User: What surface of the target does this nanobody cover?

Model: It covers a mostly helical face of a carrier domain-containing protein from Streptomyces, where hydrophobic side chains lie among small polar and charged ones. All structures and binding outcomes here come from computation, and none is measured.

User: Here are the starting sequences.

Target: MPGRTPSSPSETPSADATPAGQQLARLCELFGQSLGTPCGPRDSLFDLGGDSLTVTRLISSVHRELAAELTFQDVIDHPSPHELAQLVGGAGRPPGDSP

Nanobody: DVQLVESGGGLVQAGGSLGLSCAASGTISSDPVMGWYRQAPGKQREMVATSFSEDLTLYADSAKGRFTISRDNAKNTVYLQMNSLKPEDTAVYYCNYIIQYPDGDIDVYWGQGTQVTVSS

Predicted starting complex, target first:
Amino acid sequence: MPGRTPSSPSETPSADATPAGQQLARLCELFGQSLGTPCGPRDSLFDLGGDSLTVTRLISSVHRELAAELTFQDVIDHPSPHELAQLVGGAGRPPGDSP
Amino acid sequence: DVQLVESGGGLVQAGGSLGLSCAASGTISSDPVMGWYRQAPGKQREMVATSFSEDLTLYADSAKGRFTISRDNAKNTVYLQMNSLKPEDTAVYYCNYIIQYPDGDIDVYWGQGTQVTVSS
């Protein structure tokens, strides 16, 4: 049931200006929008009250906003913005840069 | 234009079992996410179990080991087998279908709910 206090969209925690830091900050924002509450880089969406609808909304928003495709397994196994940032692979990140 | 019809709720004694089903009508062109949520009096609606696909499920901690979700894609039907029921399982149970579209949009459908009451 929605009714949580909206997150403040003008503030992101500890984002740096690199492309990787900007992508992480964007993921935190998308997590927060899907949850209806602020989500930091290392917070598990399940610990913040996320459920299967949250997971599905997040996948949808990542597809639409970041042009990246996540599977349900990706989110279930990597439920924080920090963990998912490595899977989303941003524009300009060449293949094989990370394991 | 998807309609969901739940059945199987009722009154059961603690320790008992109950099976729920939810059939969807209308055209579904993709493999939908199918699930069960519940809402007890004075509480927020919470996920119980979700079938993301035939091979991927997620259970709430309160349901794990006692409840089993299953699906029949040919009938567009999702099931919840509830065993070892406890009074705290008393709630209205809602089925939920989520349809994903190629453009990234989703549609979310809810059933009307079916009451499960577990007496001590």

Numbering runs sequentially along each chain, and substitutions are always in the binder. The first round changes CDR3, Asp103 to Asn and Gly104 to Ala. What happens?

Model: Asp103 grazes target His63, while the Gly104 backbone hydrogen-bonds to target Ser60 and Arg64. The pair is expected to reduce affinity. Asn103 still grazes His63 and Ala104 rests against it, but those bonds vanish and the binder shifts. A side chain at 104 may crowd the helix. The start remains the working design, against which each round is judged.

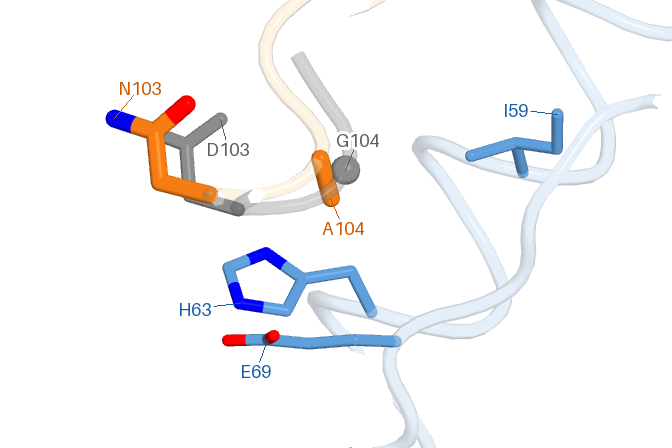
Asp103 to Asn and Gly104 to Ala near target Ile59, His63 and Glu69, with old side chains gray, new ones orange and target residues blue. Throughout, dashed lines are the polar contacts of just the one model drawn; the text counts only contacts that most of the models share.

User: What about Gly104 to Glu alone?

Model: This replaces the glycine bonded to target Ser60 and Arg64, and is expected to reduce affinity. Glu104 touches and hydrogen-bonds to target His63, which apparently cannot repay the lost backbone bonds. Glycine stays.

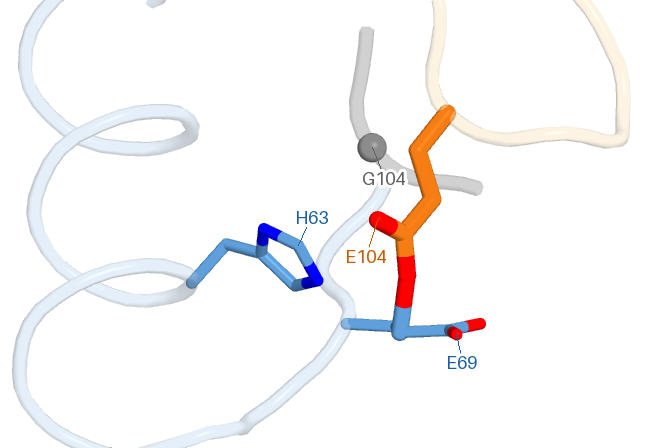
Gly104 to Glu beside target His63 and Glu69.

User: And Ser53 to Pro with Gly104 to Ala?

Model: Binder Ser53, in CDR2, has no lasting target contact, while Gly104 has its backbone bonds. Lower affinity is expected, so neither is kept. Pro53 also sits idle, Ala104 leans on target His63, and the binder shifts again. Losing glycine is the common suspect, although proline could contribute.

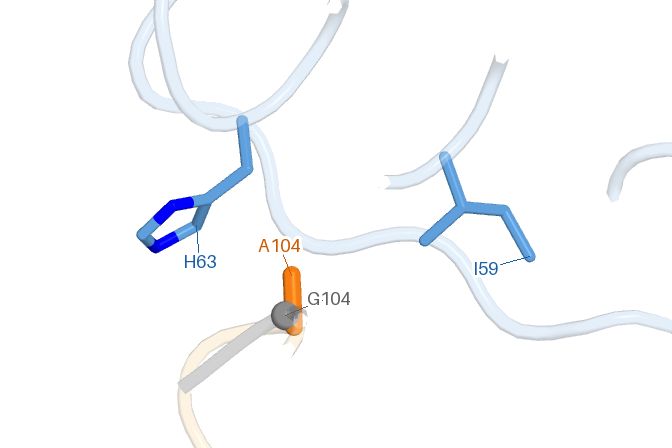
Gly104 to Ala near target Ile59 and His63.

User: How do Thr50 to Ser and Phe52 to Trp fare in CDR2?

Model: Thr50 touches and hydrogen-bonds to target Ser52, and binder Phe52 nestles among target Ser52, Val55, Phe72 and Ile76. The pair is expected to reduce affinity sharply and is dropped. Ser50 keeps the bond, but Trp52 holds only Phe72, and binder Asp105 loses its salt bridge to target Arg64. The larger ring probably fits poorly, though its effect is not isolated.

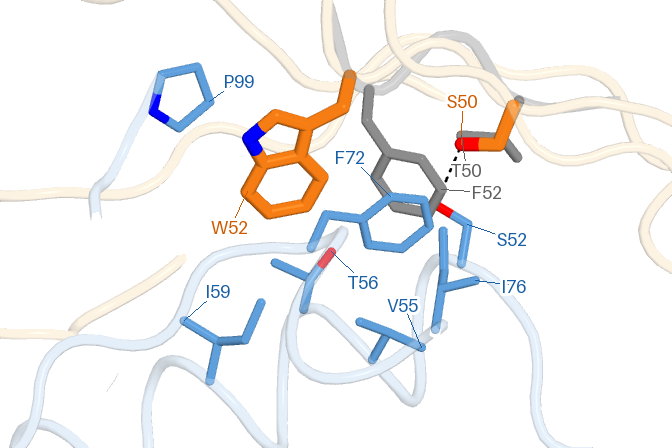
Thr50 to Ser and Phe52 to Trp near target Ser52, Val55, Phe72 and Ile76.

User: What does Phe52 to Ile do?

Model: It removes the ring from that largely hydrophobic patch, and a large affinity loss is expected. Ile52 retains target Phe72 and Ile76 but misses Ser52 and Val55, while binder Leu56 leaves target Phe72 and Gln73. Hydrophobicity without the flat shape seems insufficient, so phenylalanine stays.

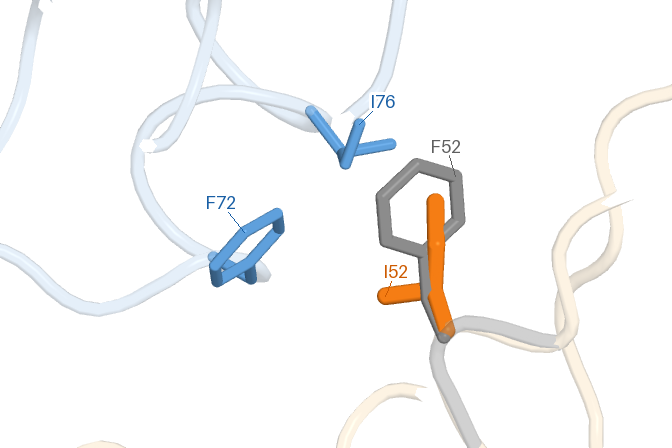
Phe52 to Ile beside target Phe72 and Ile76.

User: What comes of Thr50 to Ala with Asp103 to Glu?

Model: Thr50 bonds to target Ser52, and Asp103 brushes target His63. Together the substitutions are expected to enhance affinity, and both enter the working design. Ala50 only skims Ser52, Glu103 lightly touches His63 and Arg64, and binder framework Tyr37 gains a hydrogen bond to target Asp51. A smaller residue at 50 may let the framework settle, but credit cannot be divided.

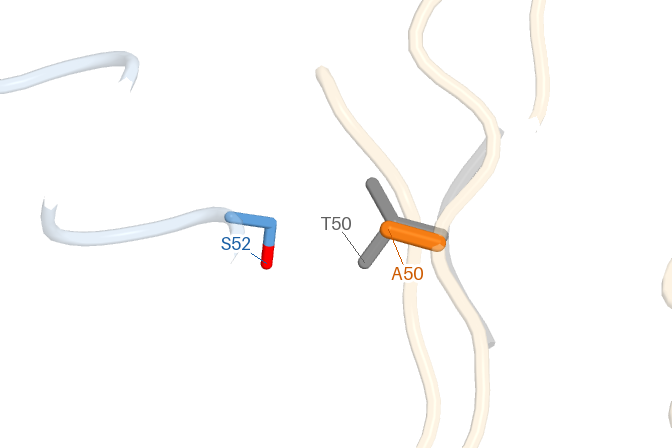
Thr50 to Ala beside target Ser52.

User: And Glu103 to Asn?

Model: Glu103 has only glancing contact with target His63 and Arg64. The substitution is expected to leave affinity about unchanged. Asn103 makes no steady contact, suggesting that charge here matters little. The working design keeps Glu103.

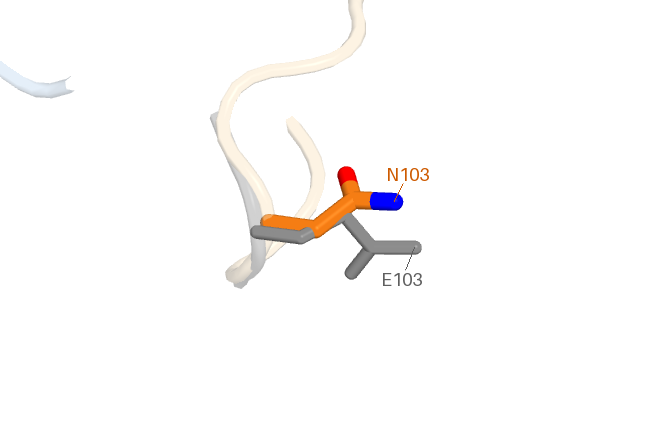
Glu103 to Asn, with no target residue close enough to draw.

User: How about Phe52 to Met?

Model: The ring lies against target Ser52, Val55, Phe72 and Ile76. Methionine is expected to reduce affinity and is set aside. It exchanges Val55 for target Phe46 as the binder shifts. A flexible chain may locate the binder less precisely than a rigid ring.

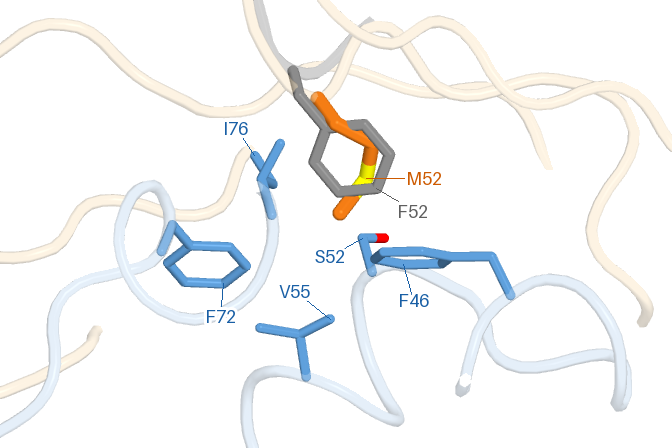
Phe52 to Met among target Phe46, Ser52, Val55, Phe72 and Ile76.

User: What if Phe52 to Trp accompanies Val108 to Arg?

Model: Phe52 fills its usual patch, and CDR3 Val108 touches target Leu53. Expected affinity falls steeply, so both are discarded. The model cannot place this variant reliably, leaving its contacts unknown. An oversized ring and a charge beside leucine are both plausible liabilities.

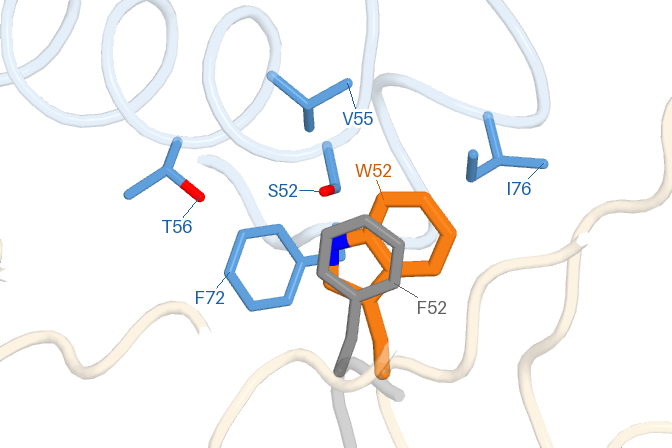
Phe52 to Trp near target Ser52, Val55, Thr56, Phe72 and Ile76.

User: What about Leu56 to Met and Asp105 to Gln?

Model: CDR2 Leu56 covers target Phe72, Gln73 and Ile76, and CDR3 Asp105 pairs with target Arg64. This round is expected to reduce affinity and is not retained. Met56 keeps only Ile76, and neutral Gln105 has no stable partner. Thinner packing, the missing salt bridge or both could be responsible.

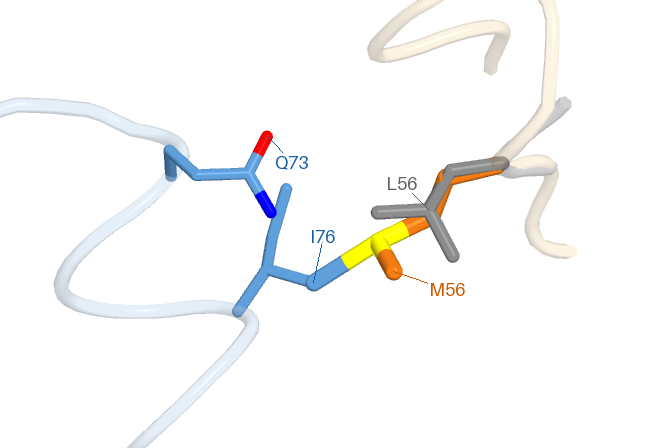
Leu56 to Met beside target Gln73 and Ile76.

User: And Phe52 to Leu with Gly104 to Met?

Model: Phe52 sits in its patch, and Gly104 in the working design bonds to target Ser60. A large drop in affinity is expected, and neither is adopted. The binder shifts, with Leu52 gaining target Phe46 but losing Val55 and Phe72, and Met104 meeting target His63 and Glu69. Two anchors are probably disturbed together.

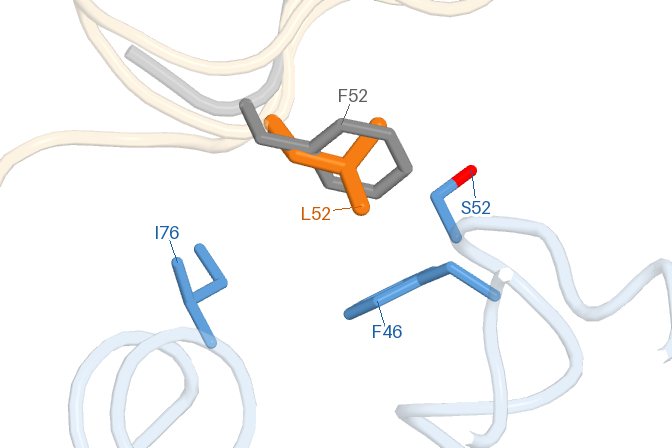
Phe52 to Leu near target Phe46, Ser52 and Ile76.

User: How does Ala50 to His with Gln100 to Val turn out?

Model: Ala50 skims target Ser52, and CDR3 Gln100 lies against target Thr56 and Phe72. The combination is expected to reduce affinity greatly and is dropped. His50 presses on target Asp51 and Ser52, bonding to the latter, while binder Tyr37 loses its bond to the target Leu53 backbone. Val100 hardly reaches Thr56 or Phe72. Histidine may be too bulky, valine too short, or both.

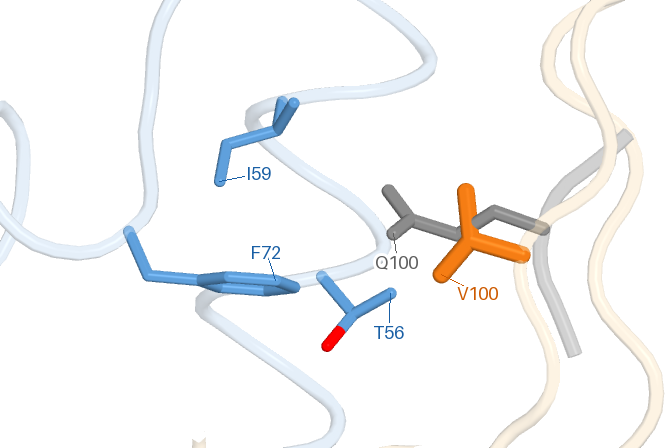
Gln100 to Val near target Thr56, Ile59 and Phe72.

User: What about Ala50 to Glu with Gly104 to Leu?

Model: Both old residues are small, one brushing target Ser52 and the other bonding to target Ser60. Much lower affinity is expected, so both stay. Glu50 hydrogen-bonds to Ser52, including its backbone, but the binder shifts and Leu104 trades Ser60 for target Glu69. New bonds apparently cannot offset crowding at one or both sites.

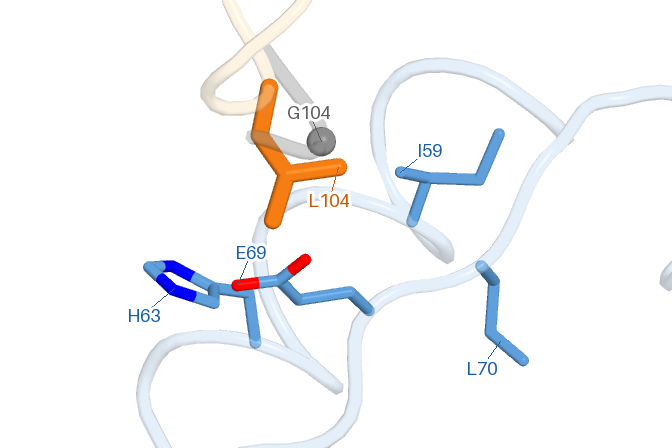
Gly104 to Leu near target Ile59, His63, Glu69 and Leu70.

User: And Val33 to Thr with Ile106 to Leu?

Model: CDR1 Val33 touches target Phe72, and CDR3 Ile106 touches target Arg57. The pair is expected to reduce affinity substantially and is left behind. Thr33 only grazes target Thr56 and Phe72, while Leu106 contacts Thr56 and Arg57. A hydroxyl may suit the aromatic neighbor poorly, but the contacts do not explain so large a loss.

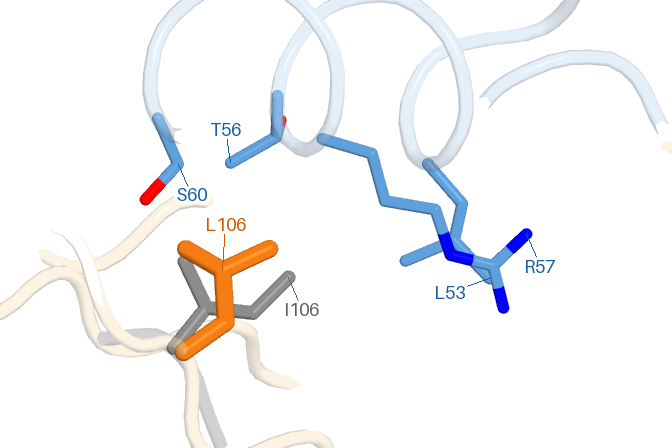
Ile106 to Leu among target Leu53, Thr56, Arg57 and Ser60.

User: What does Gly104 to Asn do?

Model: It replaces the glycine bonded to target Ser60, and is expected to reduce affinity. Asn104 bonds to the target Ile59 backbone and touches Ile59 and His63, but the Ser60 bond disappears and binder Ile106 leaves target Arg57. A side chain again seems to displace the loop, so glycine remains.

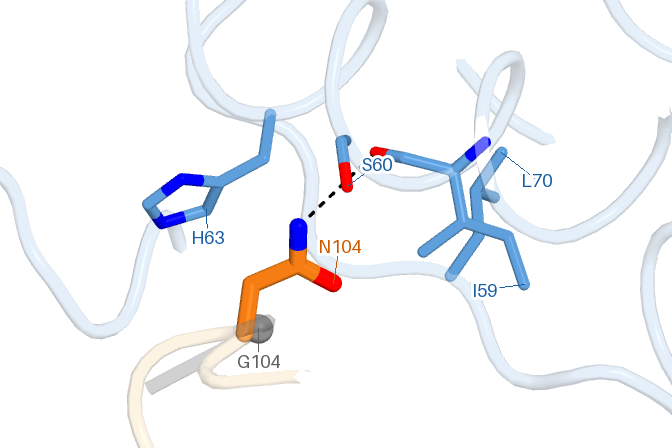
Gly104 to Asn near target Ile59, Ser60, His63 and Leu70.

User: How about Gly104 to Leu with Ile106 to Gln?

Model: These residues contact target Ser60 and Arg57, respectively. Affinity is expected to fall sharply, and the pair is discarded. No dependable binding arrangement emerges. Added bulk at 104 and lost hydrophobic character at 106 could each unsettle CDR3.

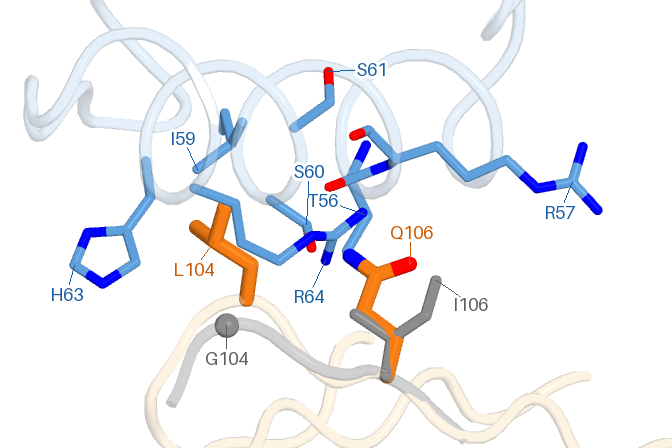
Gly104 to Leu and Ile106 to Gln, overlaid on the working design's pose near target Thr56, Arg57, Ser60, His63 and Arg64.

User: And Gln100 to Leu?

Model: Gln100 rests against target Thr56 and Phe72. Leucine is expected to enhance affinity and joins the working design. It keeps both contacts and adds target Ile59 and Ser60, while binder Ile98 gains target Ser52 and binder Ile106 gains Ser60. Leucine probably suits this hydrophobic spot better than a polar amide, while reaching farther than valine.

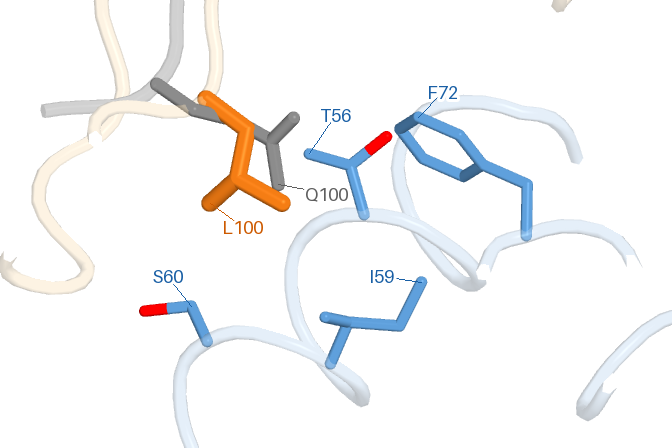
Gln100 to Leu among target Thr56, Ile59, Ser60 and Phe72.

User: What happens with Ala50 to Tyr?

Model: Ala50 just brushes target Ser52. Tyrosine is expected to reduce affinity severely, so alanine stays. The binder adopts a different arrangement, with Tyr50 against target Pro41, probably because the original interface has no room for the ring.

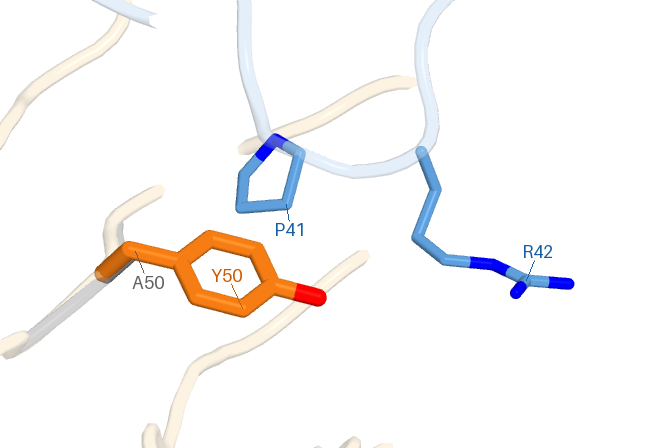
Ala50 to Tyr near target Pro41 and Arg42.

User: And Val33 to Gly?

Model: Val33 sits against target Phe72. A large loss of affinity is expected, and valine stays. Gly33 makes no lasting contact, and binder Phe52 loses target Val55. Valine probably both covers Phe72 and supports the neighboring binder ring.

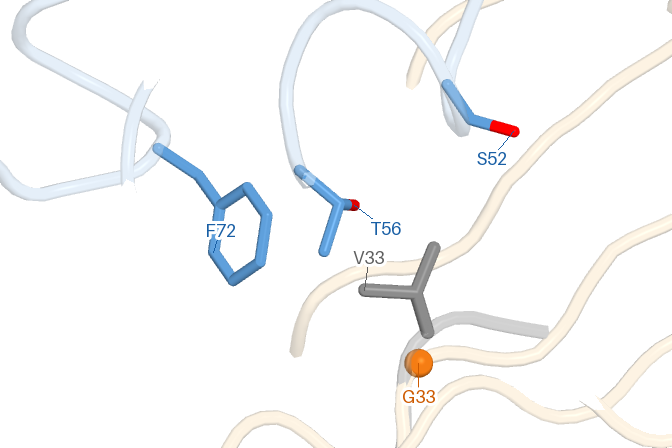
Val33 to Gly near target Ser52, Thr56 and Phe72.

User: Which design comes out best overall?

Model: The one carrying Thr50 to Ala, Asp103 to Glu and Gln100 to Leu. Its predicted affinity is far above the start's, and its interface is confidently modelled.

Final nanobody: DVQLVESGGGLVQAGGSLGLSCAASGTISSDPVMGWYRQAPGKQREMVAASFSEDLTLYADSAKGRFTISRDNAKNTVYLQMNSLKPEDTAVYYCNYIILYPEGDIDVYWGQGTQVTVSS

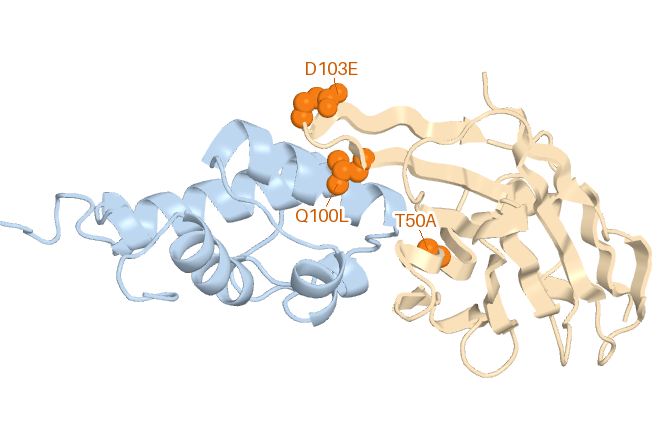
The whole final complex, with the target pale blue, the binder pale orange and side chains that differ from the start as orange spheres.

User: What does this target want from a binder?

Model: The predictions favor closely fitted hydrophobic cover around target Phe72: binder Val33, a phenylalanine at 52 reaching target Val55 and Ile76, and a leucine at 100 reaching target Thr56 and Ile59. Binder Leu56, Ile106 and Asp105, with its salt bridge to target Arg64, appear worth keeping, though none is varied alone. Binder Tyr37, Met47, Leu58 and Ile98 also carry the interface but are untested.

They also favor a small residue at binder position 50, facing target Ser52, and glycine at 104, whose backbone bonds to target Ser60. Position 103 seems more tolerant. They weigh against bulk at 50, any tested side chain at 104, replacing the ring at 52 and stripping the side chain from 33, even where a replacement makes new contacts of its own.